# Peptide deformylase and a 64-residue minibinder, mutation by mutation

Target, peptide deformylase from Nocardia (possibly one domain of it): MAVRPILIAGDPRLSTPAVPVTEFDAELAAFVEDLFETNTAARGAGLAANQIGDPRAVFVYDLMTADGRRRGYVINPSIETSEIPETMPHPDDDSEGCLSVPGEWFPTGRADWAEVSGVDVHNQPVIVSGTGYLARCLQHETDHLLGHLYLDRLIGRNQRAAKKMIKANGWTEAGRSWLPGQDADPFHD
Starting minibinder: MNLEAMTYDELYAEMERAAGHVVAATASPNNNDRIRRRRAYYKRQFDRVVRYAHRHHRKDFPPL

A model of the two together, with the target as the first chain:
Amino acid sequence: MAVRPILIAGDPRLSTPAVPVTEFDAELAAFVEDLFETNTAARGAGLAANQIGDPRAVFVYDLMTADGRRRGYVINPSIETSEIPETMPHPDDDSEGCLSVPGEWFPTGRADWAEVSGVDVHNQPVIVSGTGYLARCLQHETDHLLGHLYLDRLIGRNQRAAKKMIKANGWTEAGRSWLPGQDADPFHD
Amino acid sequence: MNLEAMTYDELYAEMERAAGHVVAATASPNNNDRIRRRRAYYKRQFDRVVRYAHRHHRKDFPPL
Repeated sequence: MAVRPILIAGDPRLSTPAVPVTEFDAELAAFVEDLFETNTAARGAGLAANQIGDPRAVFVYDLMTADGRRRGYVINPSIETSEIPETMPHPDDDSEGCLSVPGEWFPTGRADWAEVSGVDVHNQPVIVSGTGYLARCLQHETDHLLGHLYLDRLIGRNQRAAKKMIKANGWTEAGRSWLPGQDADPFHD
Repeated sequence: MNLEAMTYDELYAEMERAAGHVVAATASPNNNDRIRRRRAYYKRQFDRVVRYAHRHHRKDFPPL
């Protein structure tokens, strides 16, 4: 098990759609463990494989909800959601951050309910559904595997602010990453 | 409760504590009015901590 560097915006692997998993073996299982270890070290709620440089269609989630801890992974995910609101997202309720956009938060519109279907490391069906922050997480991680950052969903002043932020940080070029547990944590003091 | 004085780890522990009470109330074999009110109370406490983190300490909230 290993904590892996997390790629930062500007890396083309973050904008490249994932490749379906076709081999369900011990290496895949060990890779899922690396995703969990990296997400835990980063104090994240979820992490997609391409954020650590792997092209496979895999994400993990691990977050506290009012109904208890929700922790799992999905391989080869597909997603169904409720309607995504067209109104401006609210900074108090809809704030979203990404481990690959370190230290930044923007209000982001998401569906209130989501359900992800896929398989486990034994290629057996799994389904995870939820509301609230879990639904946000499921949509966020699935977007990564489609080659999208949450910045791609921003509208209005938030979209403009994000473009300025990307330029100011030089996140238009590949080659930047951060290593949880060794580099300064950009989200947590 | 002084949320402003809490570190990330303390805020997370408060979320865990509140969620633990919700889980315990949900698992209760006697779903009476007292148990329902207790569950609702701790769900509100959980949401209060989460909303505080989003509003005032968002770098302490788990990113996606």

The binding effects described here are computed predictions; nothing has been measured in a laboratory, and the structures are models too.

## The site

Peptide deformylase removes the formyl group from the start of newly made bacterial proteins. The modelled binder meets it with two helices and a C-terminal tail.

On helix 1, Y12, E16 and A19 lie against the target's M64, while Y8 and D9 reach its R43. On helix 2, F46 covers the target's M64, T65 and A66. Around it, K43, R51 and R55 form salt bridges with the target's D67, D93 and D92, and H54 touches its S95. In the tail, K59 pairs with the target's D189, F61 touches its Y133, and P62 and P63 run along G44 and A45. L64 ends the chain among the target's E96, Y133, R136, C137 and H140. This is the first working design.

## The tail end and the 46 position

The first candidate is F46M/L64Q, and its predicted affinity decreases. The model gives no dependable placement for either new side chain, so there are no new contacts to compare. In the working design both residues are nonpolar and well buried against the target. Glutamine's polar end probably suits the largely nonpolar contacts of L64 poorly, though F46M may share the blame. The working design stays.

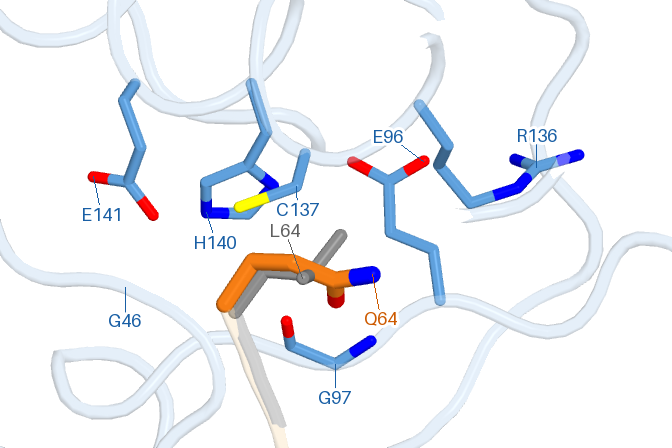
Close-up of L64Q, with the old side chain in gray, the new one in orange and target residues including E96, R136, C137 and H140 in blue. Each close-up shows one of several predicted models, with close polar atoms joined by dashes; the text goes by what most predictions agree on, which may be fewer bonds.

Next comes V23Y/R58I/P63L, and the modelled interface deteriorates. V23 and R58 have only marginal contact with the target, near D67 and W105. P63 has more to lose: it touches G44, L99, W105 and F187, and its backbone bonds to that of A45. The variant's pose is too uncertain to show which mutation matters most, and the working design is kept.

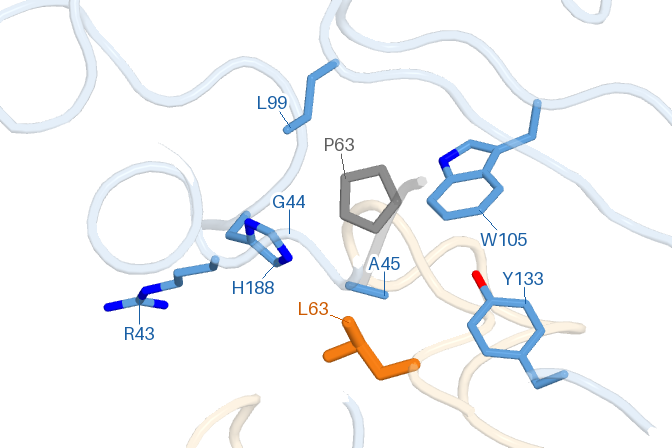
Close-up of P63L, laid onto the earlier design's pose, with target residues including G44, A45, L99 and W105.

## Both helices and the tail

K43L/R58N leaves predicted affinity about where it was. K43, on helix 2, gives up its salt bridge with the target's D67, and L43 only grazes A66. In the loop, N58 settles more firmly against W105 than R58 did, and H54 gains a hydrogen bond to the backbone of D92. These gains may offset the lost charge pair. The working design does not change.

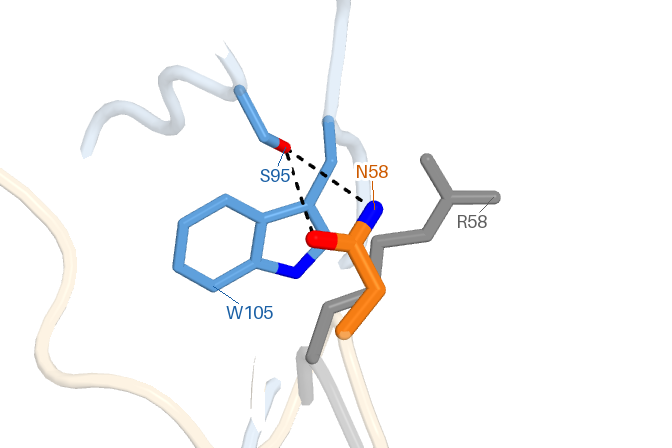
Close-up of R58N, with the target's S95 and W105.

With Y12H/A19Q/L64T, predicted affinity decreases. Y12 and A19 both sit on helix 1 against the target's M64, and L64 fills its usual place at the tail end. All three replacements are more polar than what they replace, which probably fits these nonpolar contacts less well. The model does not place them reliably, so the loss can't be divided among them. The earlier design carries on.

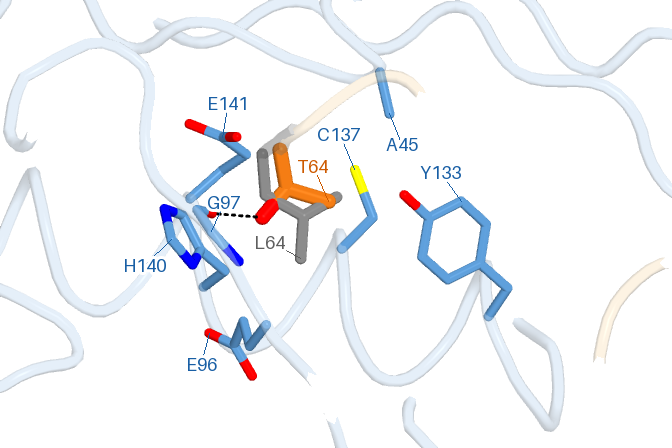
Close-up of L64T, with target residues including A45, E96, Y133 and H140.

F46L/R51E also makes the modelled interface deteriorate. Both residues are on helix 2: F46 covers the target's M64, T65 and A66, and R51 pairs with D93. Glutamate puts a negative charge where the target already has one, a likely source of trouble, although F46L could contribute. The new pose is unreliable, and the working design remains.

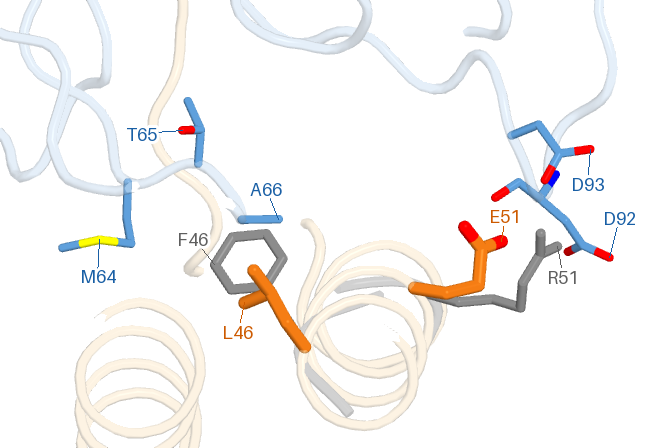
Close-up of F46L and R51E, laid onto the earlier design's pose, with the target's M64, T65, A66, D92 and D93.

The M15L/L64I candidate holds level, with no real change in predicted affinity. Position 15, on helix 1, has slight contact with the target's M64 before and after. I64 keeps every contact of L64, including both backbone hydrogen bonds, and adds A45. Swapping one nonpolar side chain for another of equal size plausibly costs little here. The working design is still the starting one.

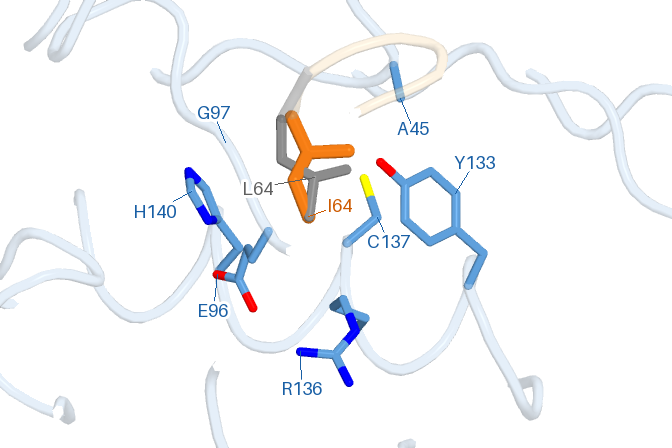
Close-up of L64I, with target residues including A45, E96, Y133 and C137.

## The loop at 58 and 59, and position 43

R58F/K59H/L64N lowers predicted affinity. All three positions are in the tail: R58 lies near the target's W105, K59 touches F187 and pairs with D189, and L64 is the buried end. Asparagine is polar where leucine was not, which may hurt, but the other two mutations cloud the picture and none has a trustworthy new position. The candidate is set aside.

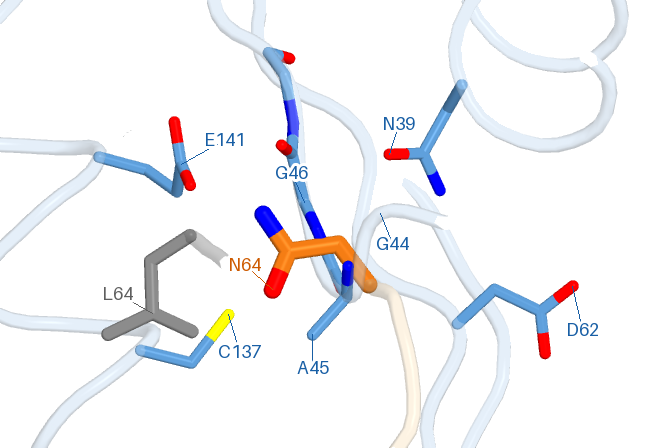
Close-up of L64N, laid onto the earlier design's pose, with target residues including G44, A45, C137 and E141.

For K43N/H54T, the modelled interface deteriorates. On helix 2, K43 holds its salt bridge with the target's D67 and H54 rests on S95. Asparagine carries no charge to pair with D67, and threonine is smaller than histidine, so either could weaken the contact. The uncertain pose doesn't separate them. No change to the working design.

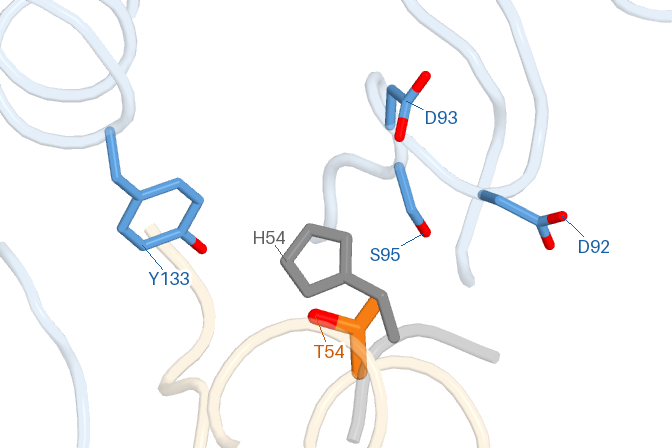
Close-up of H54T, with the target's D92, D93, S95 and Y133.

K43E/K59H/L64Y improves the modelled interface. Two salt bridges go, those of K43 with the target's D67 and K59 with D189. E43 finds no lasting partner, while H59 moves onto W105. Y64 trades Y133 for A45 and keeps its other contacts. V50 now touches Y133, P63 reaches C98, and the backbone of D60 bonds to H188, but Y8 and A19 lose their contacts. This balance doesn't plainly explain the gain. The candidate becomes the working design.

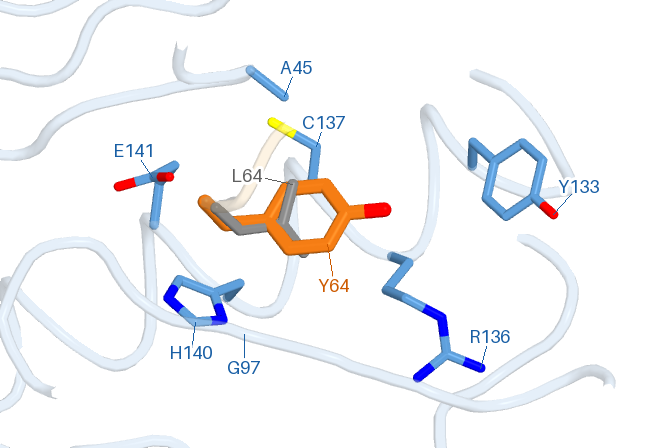
Close-up of L64Y, with target residues including A45, R136, C137 and H140.

## Positions 43 and 64 together

E43Q/Y64L, made on that new design, raises predicted affinity by a large margin. Q43 rests on the target's A66, where E43 had no steady contact. L64 returns to Y133 and keeps its backbone bond with G97, though it gives up A45 and the backbone bond to H140. The backbone of P62 again bonds to Y133, while V50 and P63 lose their recent contacts. Removing a negative charge near D67 may help, but Y64L came with it. This is now the working design.

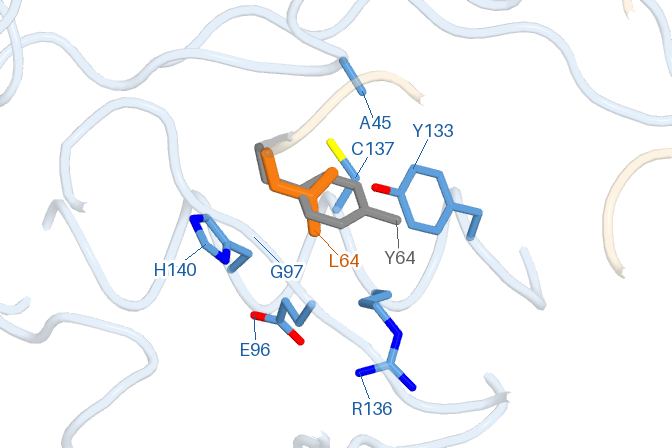
Close-up of Y64L, with target residues including E96, Y133, R136 and C137.

Against it, R51E/L64N fares far worse in predicted affinity. R51 has its salt bridge with the target's D93, and L64 its nonpolar surroundings. The likely cost is a repelling charge at one end and a polar group at the other, but the pose is unreliable and the shares are unknown. The working design holds.

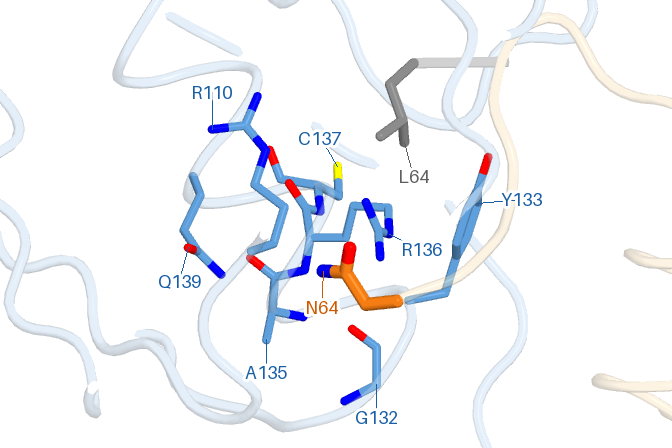
Close-up of L64N, laid onto the earlier design's pose, with target residues including Y133, R136 and C137.

## Residue 59 and helix 1

H56N/H59E causes a large drop in predicted affinity. Position 56, on helix 2, has no steady target contact with either residue. In the loop, H59 hydrogen-bonds to the target at F187 and H188, and E59 merely brushes both. Glutamate also brings a negative charge toward the neighborhood of D189, which is probably unfavorable. The candidate is not carried forward.

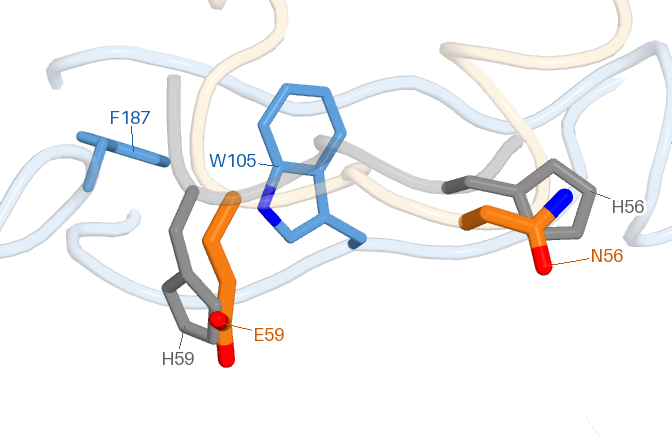
Close-up of H59E and H56N, with the target's W105 and F187.

V22L/F46L makes the modelled interface much worse. V22 on helix 1 and F46 on helix 2 both cover the target's A66, and F46 also reaches M64 and T65. Leucine is nonpolar like both originals, so polarity is no explanation; lost aromatic surface at 46 is one possibility. The pose is too uncertain to say more, and the working design stays.

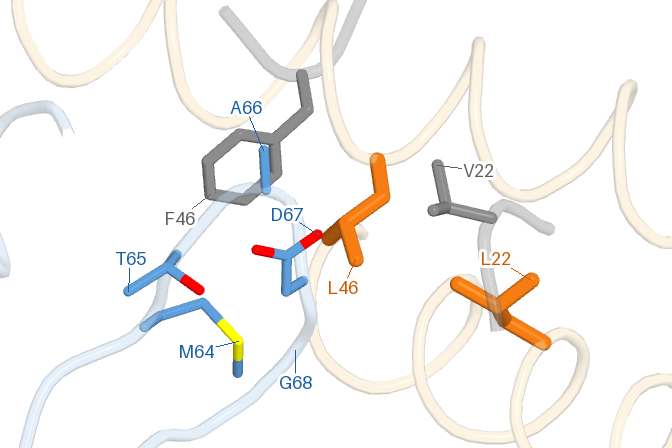
Close-up of F46L and V22L, with the target's M64, T65, A66, D67 and G68.

A19I/D60N brings another large fall in predicted affinity. A19 is a small residue on helix 1 touching the target's A66, and isoleucine may simply be too bulky there. D60, in the loop, is only loosely near H188, and losing its charge could matter as well. Neither new side chain is placed with confidence. The previous design is retained.

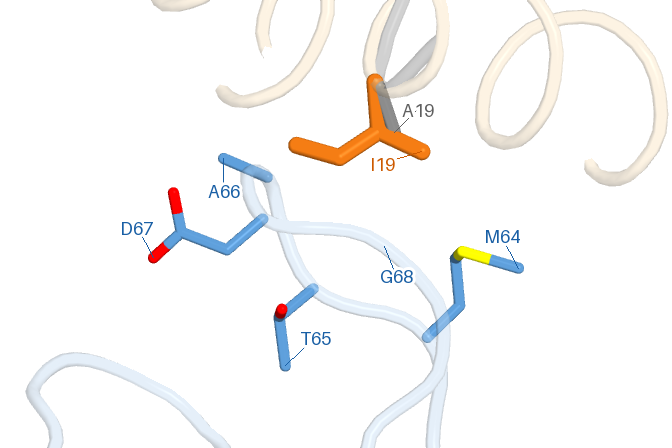
Close-up of A19I, laid onto the earlier design's pose, with the target's M64, T65, A66, D67 and G68.

## The middle of helix 2 and the tail

For I35T/H54K/L64I, predicted affinity decreases greatly. I35 doesn't touch the target steadily. H54 rests on the target's S95 and bonds to its backbone, and L64 has its familiar contacts. I64 was tolerated earlier beside M15L, so suspicion leans toward the other two mutations, but the unsettled pose can't confirm it. The working design is unchanged.

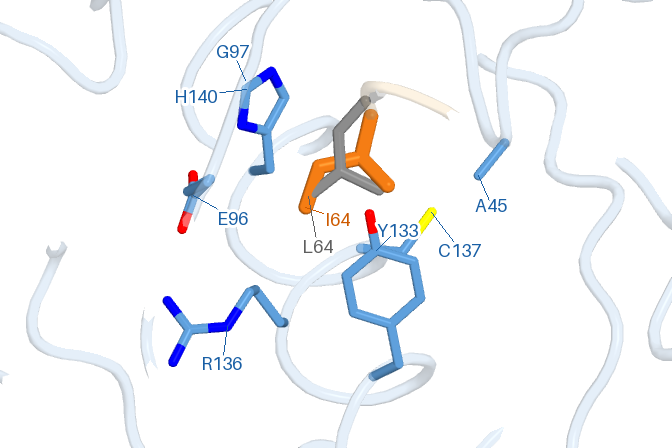
Close-up of L64I, with target residues including A45, E96, Y133 and H140.

Q43R/F46H/F61M also leaves the modelled interface far weaker. R43 keeps A66 and even gains a salt bridge with the target's D67. H46 bonds to the backbone of A66 but loses M64, and M61 shifts from Y133 to W105. Histidine is smaller and more polar than phenylalanine, a plausible cost at 46. Whatever the split, the added salt bridge doesn't rescue the set, and the candidate is dropped.

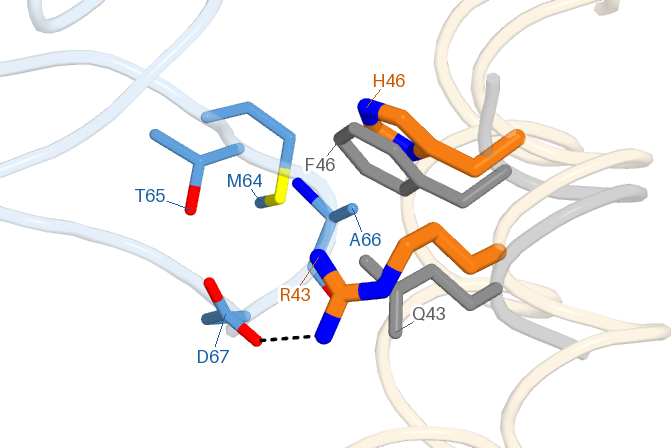
Close-up of F46H and Q43R, with the target's M64, T65, A66 and D67.

A19P/H54R/P63L sharply reduces predicted affinity. P19 touches the target's A66 and G68, but Y12 loses M64. R54 bonds to the backbone of D93 and S95 and touches Y133, yet its positive charge sits close to the target's R136, a likely penalty. L63 keeps all of P63's contacts, so contacts alone don't explain any cost there. The working design continues.

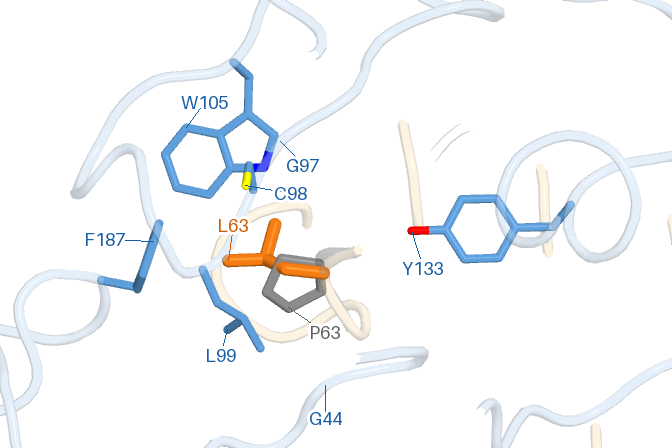
Close-up of P63L, with target residues including G97, L99, W105 and F187.

V50F/H59K improves the modelled interface. F50, on helix 2, now lies against the target's Y133, where V50 had no steady contact; its larger aromatic surface probably helps. K59 loses the hydrogen bonds of H59 and only skims F187 and H188. Nearby, D60 bonds to H188, the backbone of R58 bonds to W105, and P63 touches C98. The two mutations aren't separated, but together they become the working design.

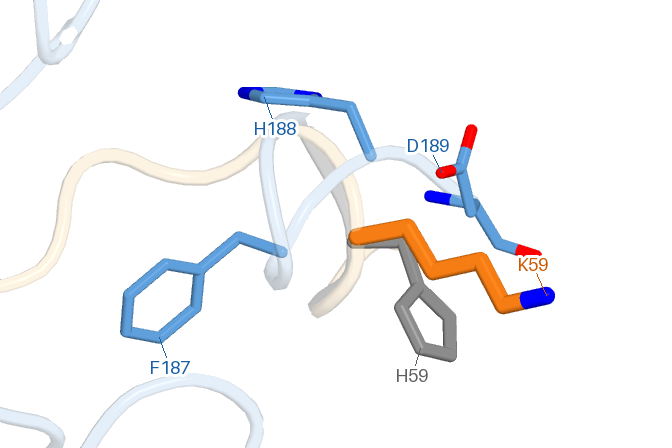
Close-up of H59K, with the target's F187, H188 and D189.

## What this target wants from a binder

That last candidate is the best overall, predicted to bind far better than the start: MNLEAMTYDELYAEMERAAGHVVAATASPNNNDRIRRRRAYYQRQFDRVFRYAHRHHRKDFPPL

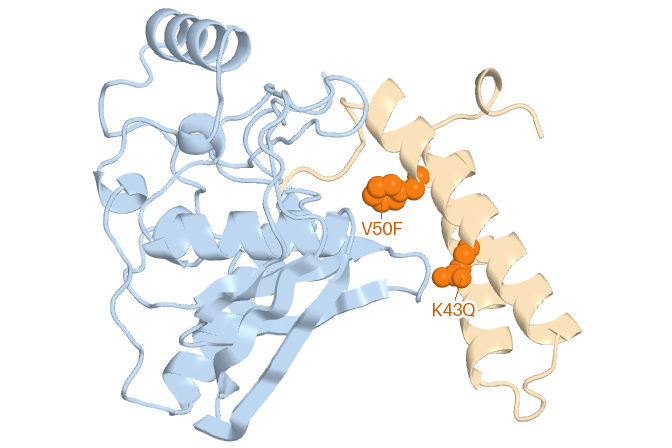
The whole final complex, with the target in pale blue, the binder in pale orange and the side chains that differ from the start as orange spheres.

It differs from the start only by Q43 and F50, since positions 59 and 64 have returned to lysine and leucine.

The predictions favor a nonpolar end to the tail. At 64, leucine serves best, isoleucine is neutral in one pairing, and tyrosine appears in one improved set; glutamine, threonine and asparagine appear only in weaker ones. P63 is best left alone, as both sets with leucine there lose.

On helix 2, they favor phenylalanine at 46 against the target's M64, T65 and A66: methionine, leucine and histidine all come with losses. They also favor an aromatic at 50 facing Y133, arginine at 51 facing D93, and histidine at 54 by S95. Avoid a negative charge at 51. Position 43 needs no salt bridge with D67, and an uncharged glutamine does well there.

On helix 1, a small alanine at 19 looks safest, since glutamine, isoleucine and proline all appear in losing sets. At 59, lysine or histidine can work, while glutamate is a poor bet near D189. Most of these mutations were tested in company, so each lesson is a lean rather than a proof.